# Substitutions in a minibinder against an Aggregatilinea DUF2867 protein

The target is a DUF2867 domain-containing protein from Aggregatilinea.

Target sequence: MDHGIEYARQFPALAAYMDDADHIDIKHIDARLDLRAFVAATMTYEPGWMVALYRIRERLVRVLGIPSDGVPIGQGQTRPEDLVFAPGGKVSFFNTLAAEEDRFWLGAVDDTHLSAGAAIVAEPLGEGVNRFYTITVVHYHNQRGRVYFNIIRPFHHLVVYTSMRSAIRRSHAAA

Starting binder: EREYEDDVDVDDPEGFFEDFEREMEEAKEVMKKLIPNPKNPKKRKEVVDVYDDILDFYYGRKKELEEDAEEDRERERERE

Predicted starting complex, target first:
Amino acid sequence: MDHGIEYARQFPALAAYMDDADHIDIKHIDARLDLRAFVAATMTYEPGWMVALYRIRERLVRVLGIPSDGVPIGQGQTRPEDLVFAPGGKVSFFNTLAAEEDRFWLGAVDDTHLSAGAAIVAEPLGEGVNRFYTITVVHYHNQRGRVYFNIIRPFHHLVVYTSMRSAIRRSHAAA
Amino acid sequence: EREYEDDVDVDDPEGFFEDFEREMEEAKEVMKKLIPNPKNPKKRKEVVDVYDDILDFYYGRKKELEEDAEEDRERERERE
């Protein structure tokens, strides 16, 4: 079992959400940031090229005849102190399902064909350094959801990868 | 059947680039299977064109990502 997944499963809400998931992937990066700073920075990353990729994605789903509710863009940016780490809050377009200060945040979007969750978990390494895990959890509601996710999987990985790196780069510039 | 992907160190761009490029080719093959046989060549072309546009955007970003990784490695060497 992956250490990051095992570490995340110590939190009951994350373990419950990952149970019976159809897809799980995990990425990590180490940084001298607290959880709120990392979540805010990662979730507000929306450069112009990413917007263009979302438009291309919409062409793809239309061409394939796989209707989607769409992913809203330009939802605005949230400062770390303004994040609502509680059920009922939102970070970007994700609805917060559970959170624990300085430990983890879990948000999700429910679509007709699948539900996608994003969990960000901080593992302290000492001296103010955290290992941040970004875990993507997908529950398919039907065969179209499975097809859709497998088609956009590389795009998904590019978005998560660049968002996590951008959070680190921006935090270094602000320091 | 559940799908679990191995942990990816985001501070390792070479590993990411190789995985992403492989996954794009695999996704392209999946999309070709979703298109009707040769009797519908216009639909096949539309799908291929969309994927080629995605790859074009990726390759335009790949150089920037590689340059960022080179800068990070240079800083690490200077600390040593």
């Amino acid at each position: 079992m992956d250490h990051g997944i095992e570490y995340a499963r110590q939190f009951p809400a994350l373990a419950a959400y990952m149970d019976d998931a159809d897809h799980i992937d995990i990425k990590h990066i180490d940084a001298r940031l607290d959880l709120r700073a990392f979540v805010a920075a990662t979730m507000t990353y929306e450069p112009g090229w990413m917007v263009a990729l979302y438009r291309i994605r919409e062409r793809l789903v239309r061409v394939l005849g796989i209707p989607s509710d769409g992913v809203p863009i330009g939802q605005g940016q949230t400062r770390p102190e303004d994040l609502v780490f509680a059920p009922g809050g939102k970070v970007s377009f994700f609805n917060t399902l559970a959170a624990e200060e300085d430990r983890f945040w879990l948000g999700a979007v429910d679509d007709t064909h699948l539900s996608a969750g994003a969990a960000i978990v901080a593992e302290p390494l000492g001296e103010g350094v955290n290992r941040f895990y970004t875990i993507t959890v997908v529950h398919y509601h039907n065969q179209r959801g499975r097809v859709y996710f497998n088609i956009i999987r590389p795009f998904h990985h590019l978005v998560v990868y660049t968002s996590m790196r951008s959070a680190i780069r921006r935090s270094h510039a602000a320091a | 059947e559940r799908e679990y992907e191995d942990d990816v160190d985001v501070d390792d761009p070479e590993g990411f680039f190789e995985d992403f490029e492989r996954e794009m080719e695999e996704a392209k093959e999946v999309m070709k299977k979703l298109i009707p046989n040769p009797k519908n060549p216009k639909k096949r072309k539309e799908v291929v064109d969309v994927y080629d546009d995605i790859l074009d955007f990726y390759y335009g970003r790949k150089k920037e990502l590689e340059e960022d990784a080179e800068e990070d490695r240079e800083r690490e060497r200077e600390r040593e």

All structures and effects described here are computed predictions, not measurements.

## E23T, V30M and L34D

The bottom line on E23T, V30M and L34D is no real change in predicted binding. Binder Thr23 rests against target Pro154 as the glutamate did, while positions 30 and 34 have little contact to lose. The starting design remains the running best.

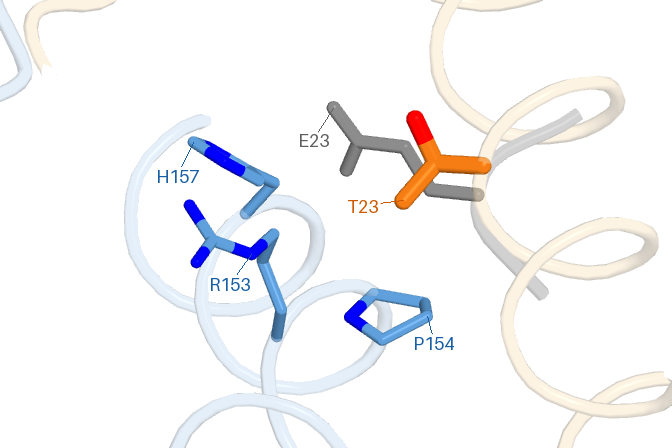
E23T near target Arg153, Pro154 and His157, with the old side chain gray, the new one orange and target residues blue. Throughout, dashed lines are the polar contacts of just the one model drawn; a bond that most other predictions lack is treated as absent in the text.

## F16L, D49S and F57W

F16L, D49S and F57W appear to impair predicted binding and are dropped. Binder Phe16 spans target His157, Leu158 and Tyr161, whereas leucine reaches only Tyr161, a plausible cost of losing the ring. Binder Trp57 trades target Ile56 for Trp49 and Leu158, and position 49 stays peripheral.

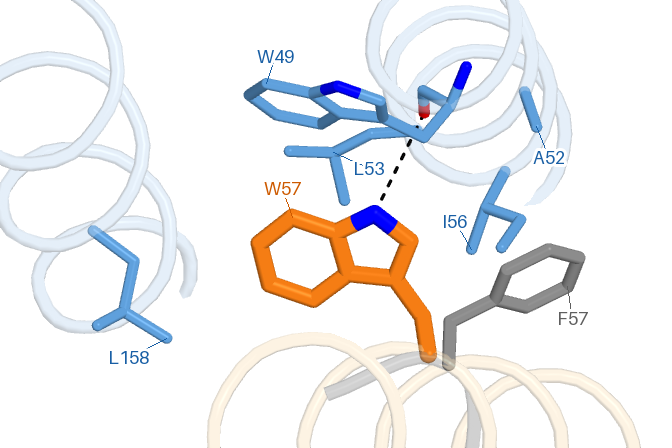
F57W among target Trp49, Leu53, Ile56 and Leu158.

## E5I, A27L and L34F

With E5I, A27L and L34F, the binder is predicted to bind as before. Binder Ile5 keeps its backbone hydrogen bond to target Ile24. It gives up the glutamate's bonds to target Arg153 and His157, but also its repulsion with Asp25. Binder Leu27 adds contact with target Ile151, and Phe34 stays marginal. None is retained.

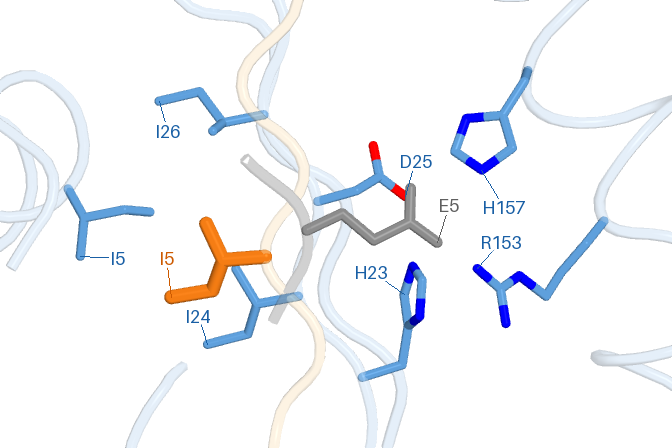
E5I beside target Ile24, Asp25, Arg153 and His157.

## E3F, V30I and V50R

The affinity of the E3F, V30I and V50R candidate is estimated to be close to that of the running best, which stands. Binder Phe3 loses the salt bridge to target Arg153 but still pairs with the Ile24 backbone. Binder Ile30 gains target Asn150, while Arg50 keeps Leu60 and loses Arg59.

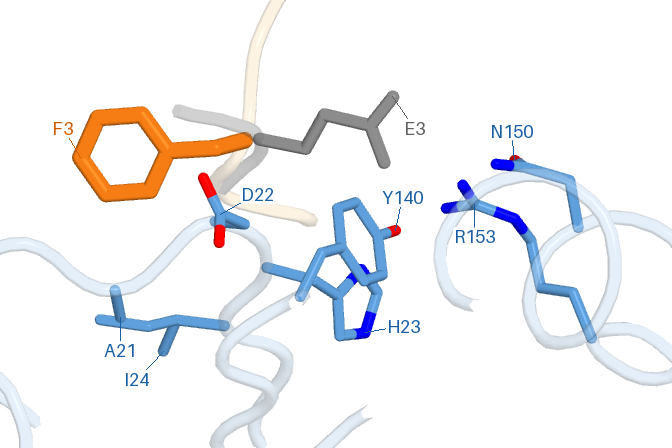
E3F near target Asp22, Ile24 and Arg153.

## R2Y, E23K and V50P

The predicted outcome of R2Y, E23K and V50P is no real change in binding, and the running best stays. Binder Tyr2 exchanges a salt bridge to target Asp20 for contact with Asp22 and Ile24. Binder Lys23 shifts from target Pro154 to Arg153 and His157, and Pro50 keeps the valine's partners.

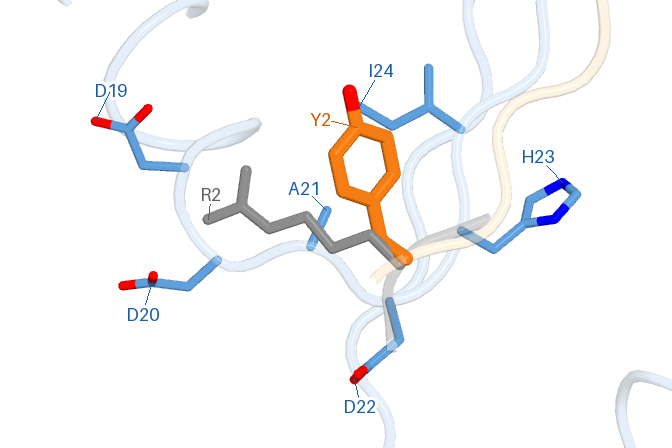
R2Y near target Asp20, Asp22 and Ile24.

## R2K, M24F and R61E

The R2K, M24F and R61E candidate is predicted to be better able to bind, and becomes the running best. Binder Lys2 preserves the salt bridge to target Asp20. Binder Phe24 sets a ring against target Pro154, often a favorable pairing, while Glu61 loses the arginine's contact with Trp49. Binder Phe57 also reaches target Leu158. No single substitution can be credited.

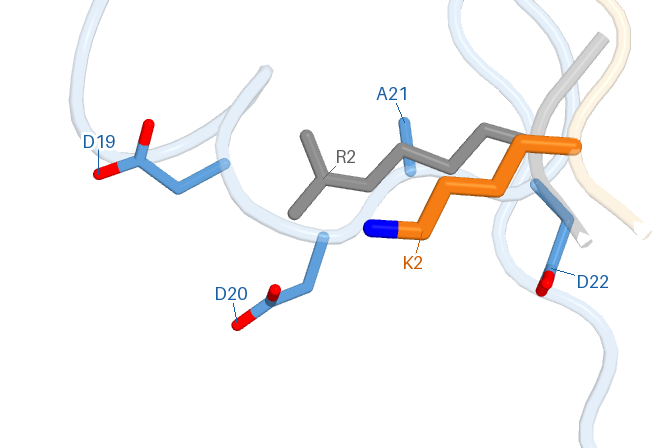
R2K near target Asp20 and Ala21.

## E1D, F20L and K43E

For E1D, F20L and K43E, the bottom line is that predicted binding is unaffected. Binder Leu20 still covers target Pro154 and Leu158, suggesting that this hydrophobic patch does not need a ring at position 20. Binder Glu43 loses the lysine's hydrogen bond to the target Val63 backbone, and Asp1 remains at the fringe. The candidate is set aside.

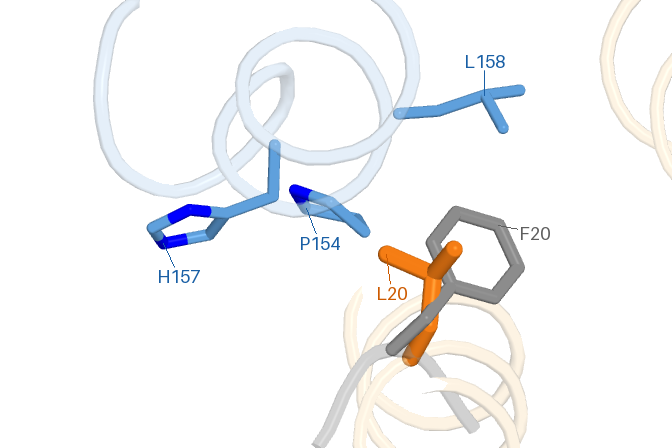
F20L beside target Pro154, His157 and Leu158.

## E5T, F20N and Y58V

E5T, F20N and Y58V appear to weaken predicted binding and are discarded. Binder Asn20 hydrogen-bonds to the target Pro154 backbone but no longer covers Leu158, which Val58 also only grazes. Thinner hydrophobic cover there may explain the loss, although binder Thr5 also gives up bonds to target Arg153 and His157.

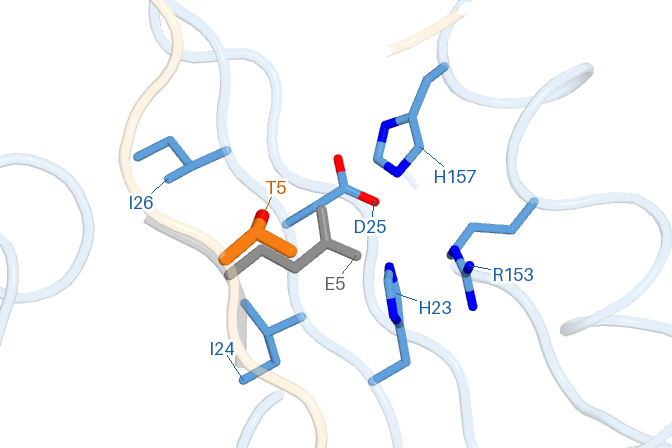
E5T beside target Asp25, Arg153 and His157.

## E5R, V8I and Y58W

Carrying E5R, V8I and Y58W, the binder is expected to bind less readily. Binder Arg5 replaces the salt bridge to target Arg153 with a likely repulsion. Binder Trp58, though larger than tyrosine, loses target Leu158 and finds no stable partner. Ile8 keeps the valine's contacts, so the other substitutions are likelier causes. None is kept.

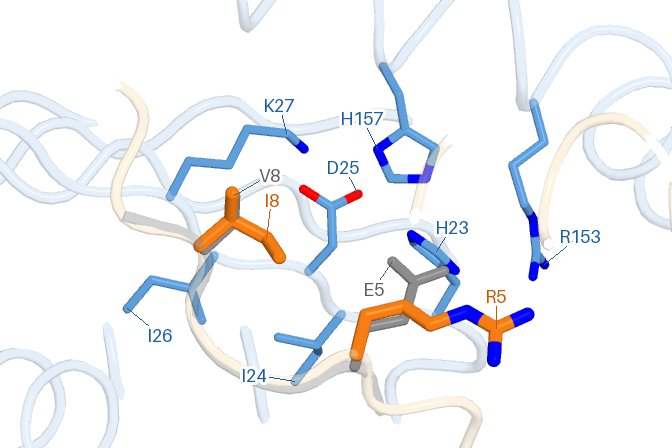
E5R and V8I along target His23 to Lys27, with Arg153 and His157.

## V8N, F24L and L34A

The V8N, F24L and L34A candidate's affinity is estimated to be lower than that of the running best, which stands. Binder Asn8 keeps its backbone bonds to target Ile26 and His28, Leu24 touches Pro154 and Phe155, and Ala34 is marginal. These contacts do not explain the decline, though binder Val10 also loses a backbone bond to target Tyr161.

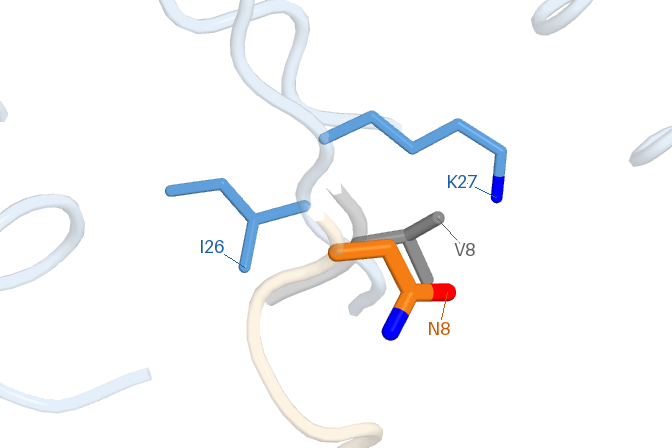
V8N beside target Ile26 and Lys27.

## F16T, D53F and Y58Q

The predicted outcome of F16T, D53F and Y58Q is a large loss of binding, and they are dropped. The candidate cannot be placed reliably on the target, so its contacts are unknown. It removes the binder's Phe16 and Tyr58 rings, both against target Leu158, and the Asp53 salt bridge to target Arg59. Any of these could contribute.

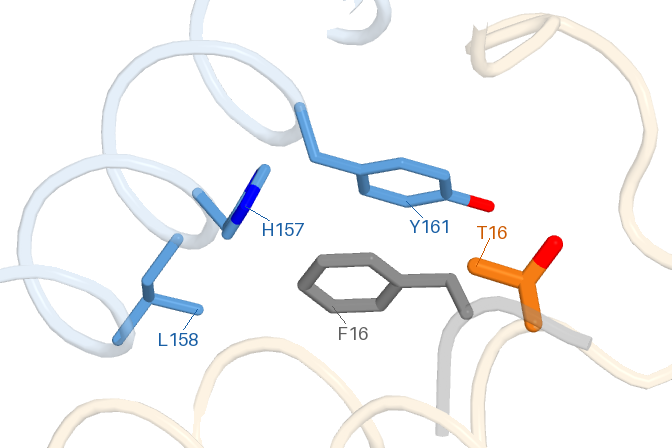
F16T, with the variant laid onto the earlier design's pose, near target His157, Leu158 and Tyr161.

## V10L, D11P and Y51W

V10L, D11P and Y51W are predicted to leave the binder far less able to bind, and are rejected. Binder Val10 nestles among target Lys27, His28, Ile29, Tyr161, Met164 and Arg165; leucine keeps only Ile29, and backbone pairing to His28 and Ile26 disappears. Binder Pro11 meets target Tyr161 but forfeits the salt bridge to Arg165, and Trp51 has no lasting contact. The loop probably no longer fits.

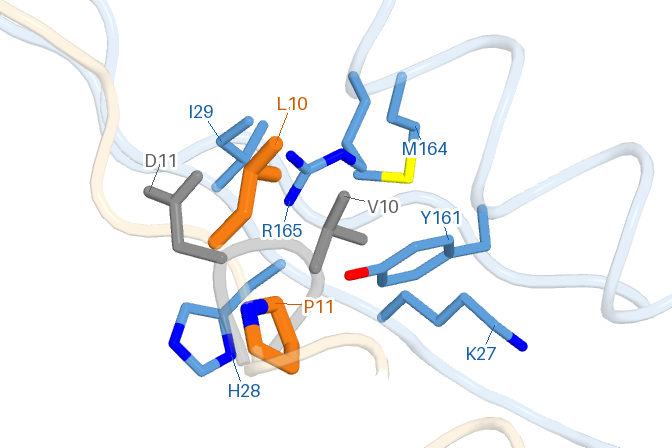
V10L and D11P among target His28, Ile29, Tyr161, Met164 and Arg165.

## K2R, D7S and K43T

The bottom line on K2R, D7S and K43T is poorer predicted binding, so the running best is unchanged. Binder Arg2 fails to regain its original salt bridge to target Asp20. Binder Ser7 escapes repulsion with target Asp2 and keeps its hydrogen bonds, but lies less closely against His28. Binder Thr43 loses the bond to target Val63, as Glu43 did without evident cost. The cause is uncertain.

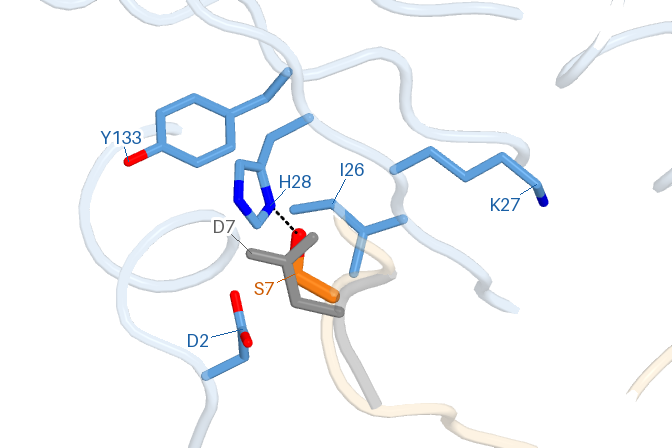
D7S near target Asp2, Ile26 and His28.

## V8Q, V50I and L65I

V8Q, V50I and L65I appear to improve predicted binding, giving a new running best. Binder Gln8 keeps its backbone pairing and adds a hydrogen bond to target Lys27, which the shorter asparagine did not make. Binder Ile50 still meets target Arg59 and Leu60, and Ile65 still meets Arg165. The new bond may help, but its effect is not isolated.

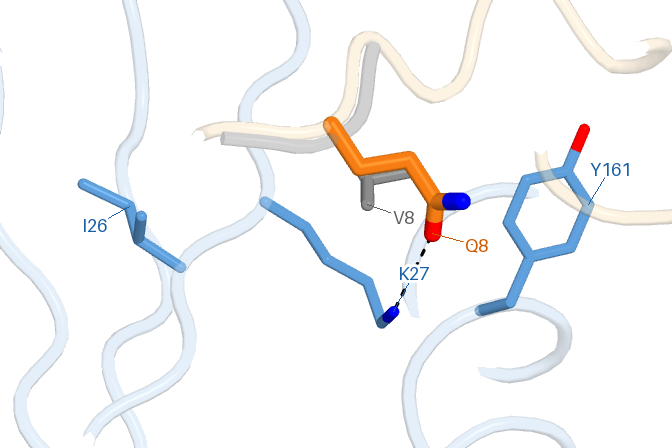
V8Q near target Ile26, Lys27 and Tyr161.

## E3Q, Y51F and F57W

Given E3Q, Y51F and F57W, the binder is expected to bind as before, and none is carried forward. Binder Gln3 turns the salt bridge to target Arg153 into a hydrogen bond. Binder Phe51 lacks the hydroxyl that bonded to the target Ile151 backbone. Trp57 keeps the phenylalanine's partners, which points toward F16L in the earlier F57W candidate's loss, though the backgrounds differ.

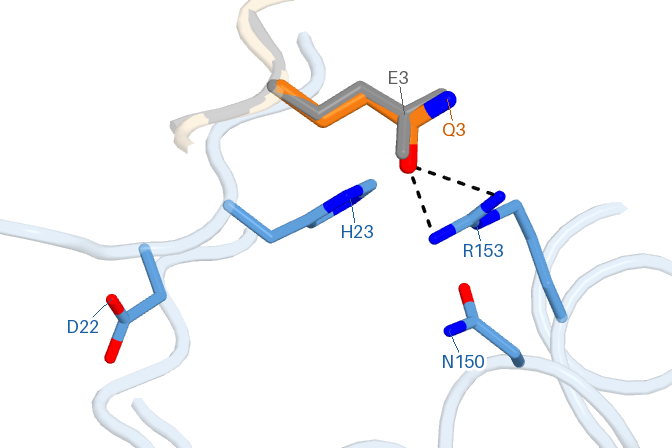
E3Q near target Asp22, His23 and Arg153.

## E5I, D19L and K63A

The affinity of the E5I, D19L and K63A candidate is estimated to exceed that of the running best, which it replaces. Binder Ile5 lies against target His23 and Asp25 without charge repulsion, and binder Glu23 now forms a salt bridge to Arg153. Binder Leu19 adds contact with target His157, while position 63 stays off the interface. An earlier E5I candidate brought no gain, so this combination may matter. Binder Gln8 loses its bond to target Lys27.

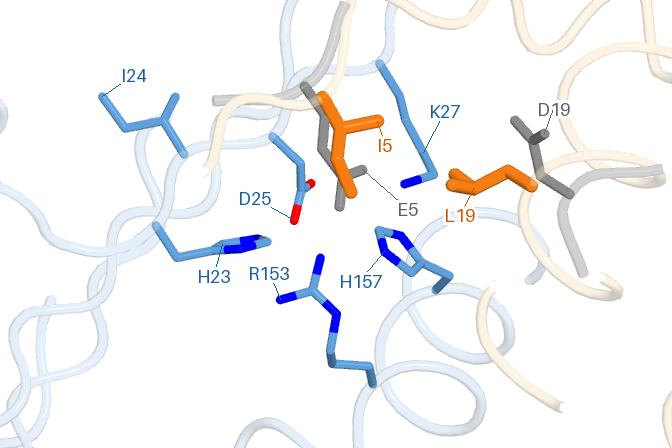
E5I and D19L near target His23, Asp25, Arg153 and His157.

## L19A, Y51M and I54Y

The predicted outcome of L19A, Y51M and I54Y is a large loss of binding, and the running best stands. Binder Ala19 no longer reaches target His157, and Met51 loses the bond to Ile151, although Phe51 managed without it. Binder Tyr54 touches target Leu53 and Phe155 as well as Ile56, and its bulk may disturb how the helix sits.

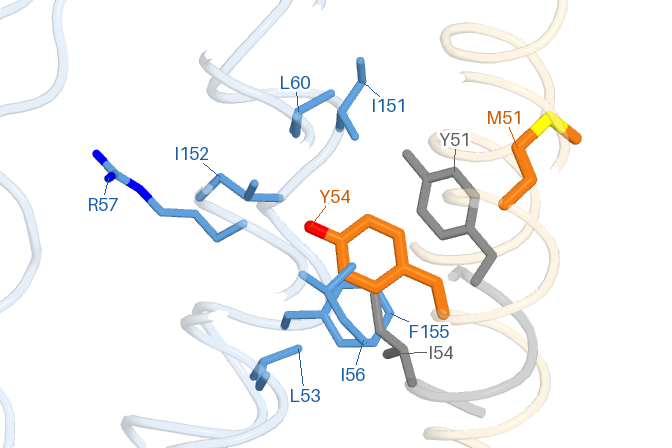
I54Y and Y51M near target Leu53, Ile56, Ile151 and Phe155.

## The final design

The best design overall carries R2K, E5I, V8Q, D19L, M24F, V50I, R61E, K63A and L65I. It is predicted to bind far better than the starting design, with a confidently modelled interface.

Final binder: EKEYIDDQDVDDPEGFFELFEREFEEAKEVMKKLIPNPKNPKKRKEVVDIYDDILDFYYGEKAEIEEDAEEDRERERERE

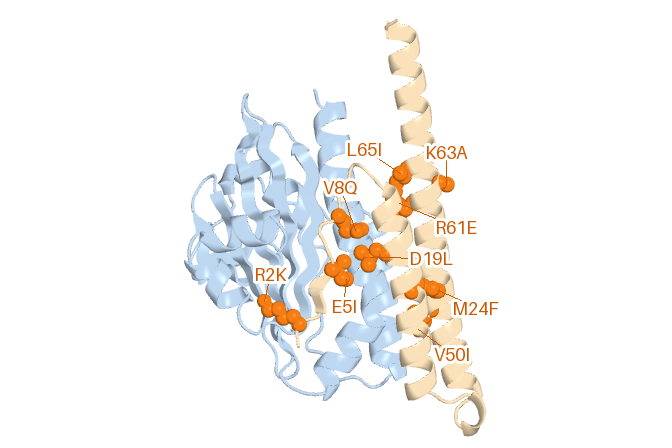
The whole final complex, with the target pale blue, the binder pale orange and side chains that differ from the start as orange spheres.

## What this target wants from a binder

The predictions favor backbone pairing of binder positions 3, 5, 8 and 10 with the target strand from Asp22 to His28. Valine suits position 10, where strand and helix meet on the target. Glutamine is favored at 8, and isoleucine at 5, beside target Asp25.

They also favor hydrophobic cover of the target helix from Pro154 to Tyr161, using binder Phe16, Leu19, Phe24 and Tyr58, with phenylalanine or leucine at 20. Against target Trp49 to Leu60, the preferred binder residues are isoleucine at 50 and 54 and an aromatic at 57. Acidic residues at 23, 53 and 68 meet target Arg153, Arg59 and the Arg165 and Arg169 pair, respectively.

Because substitutions came in groups, the cautions are inferences. The predictions argue against shrinking binder Phe16, replacing Tyr58, making position 20 polar, placing arginine at 5, remodelling the loop at 10 and 11, or combining methionine at 51 with a bulky ring at 54.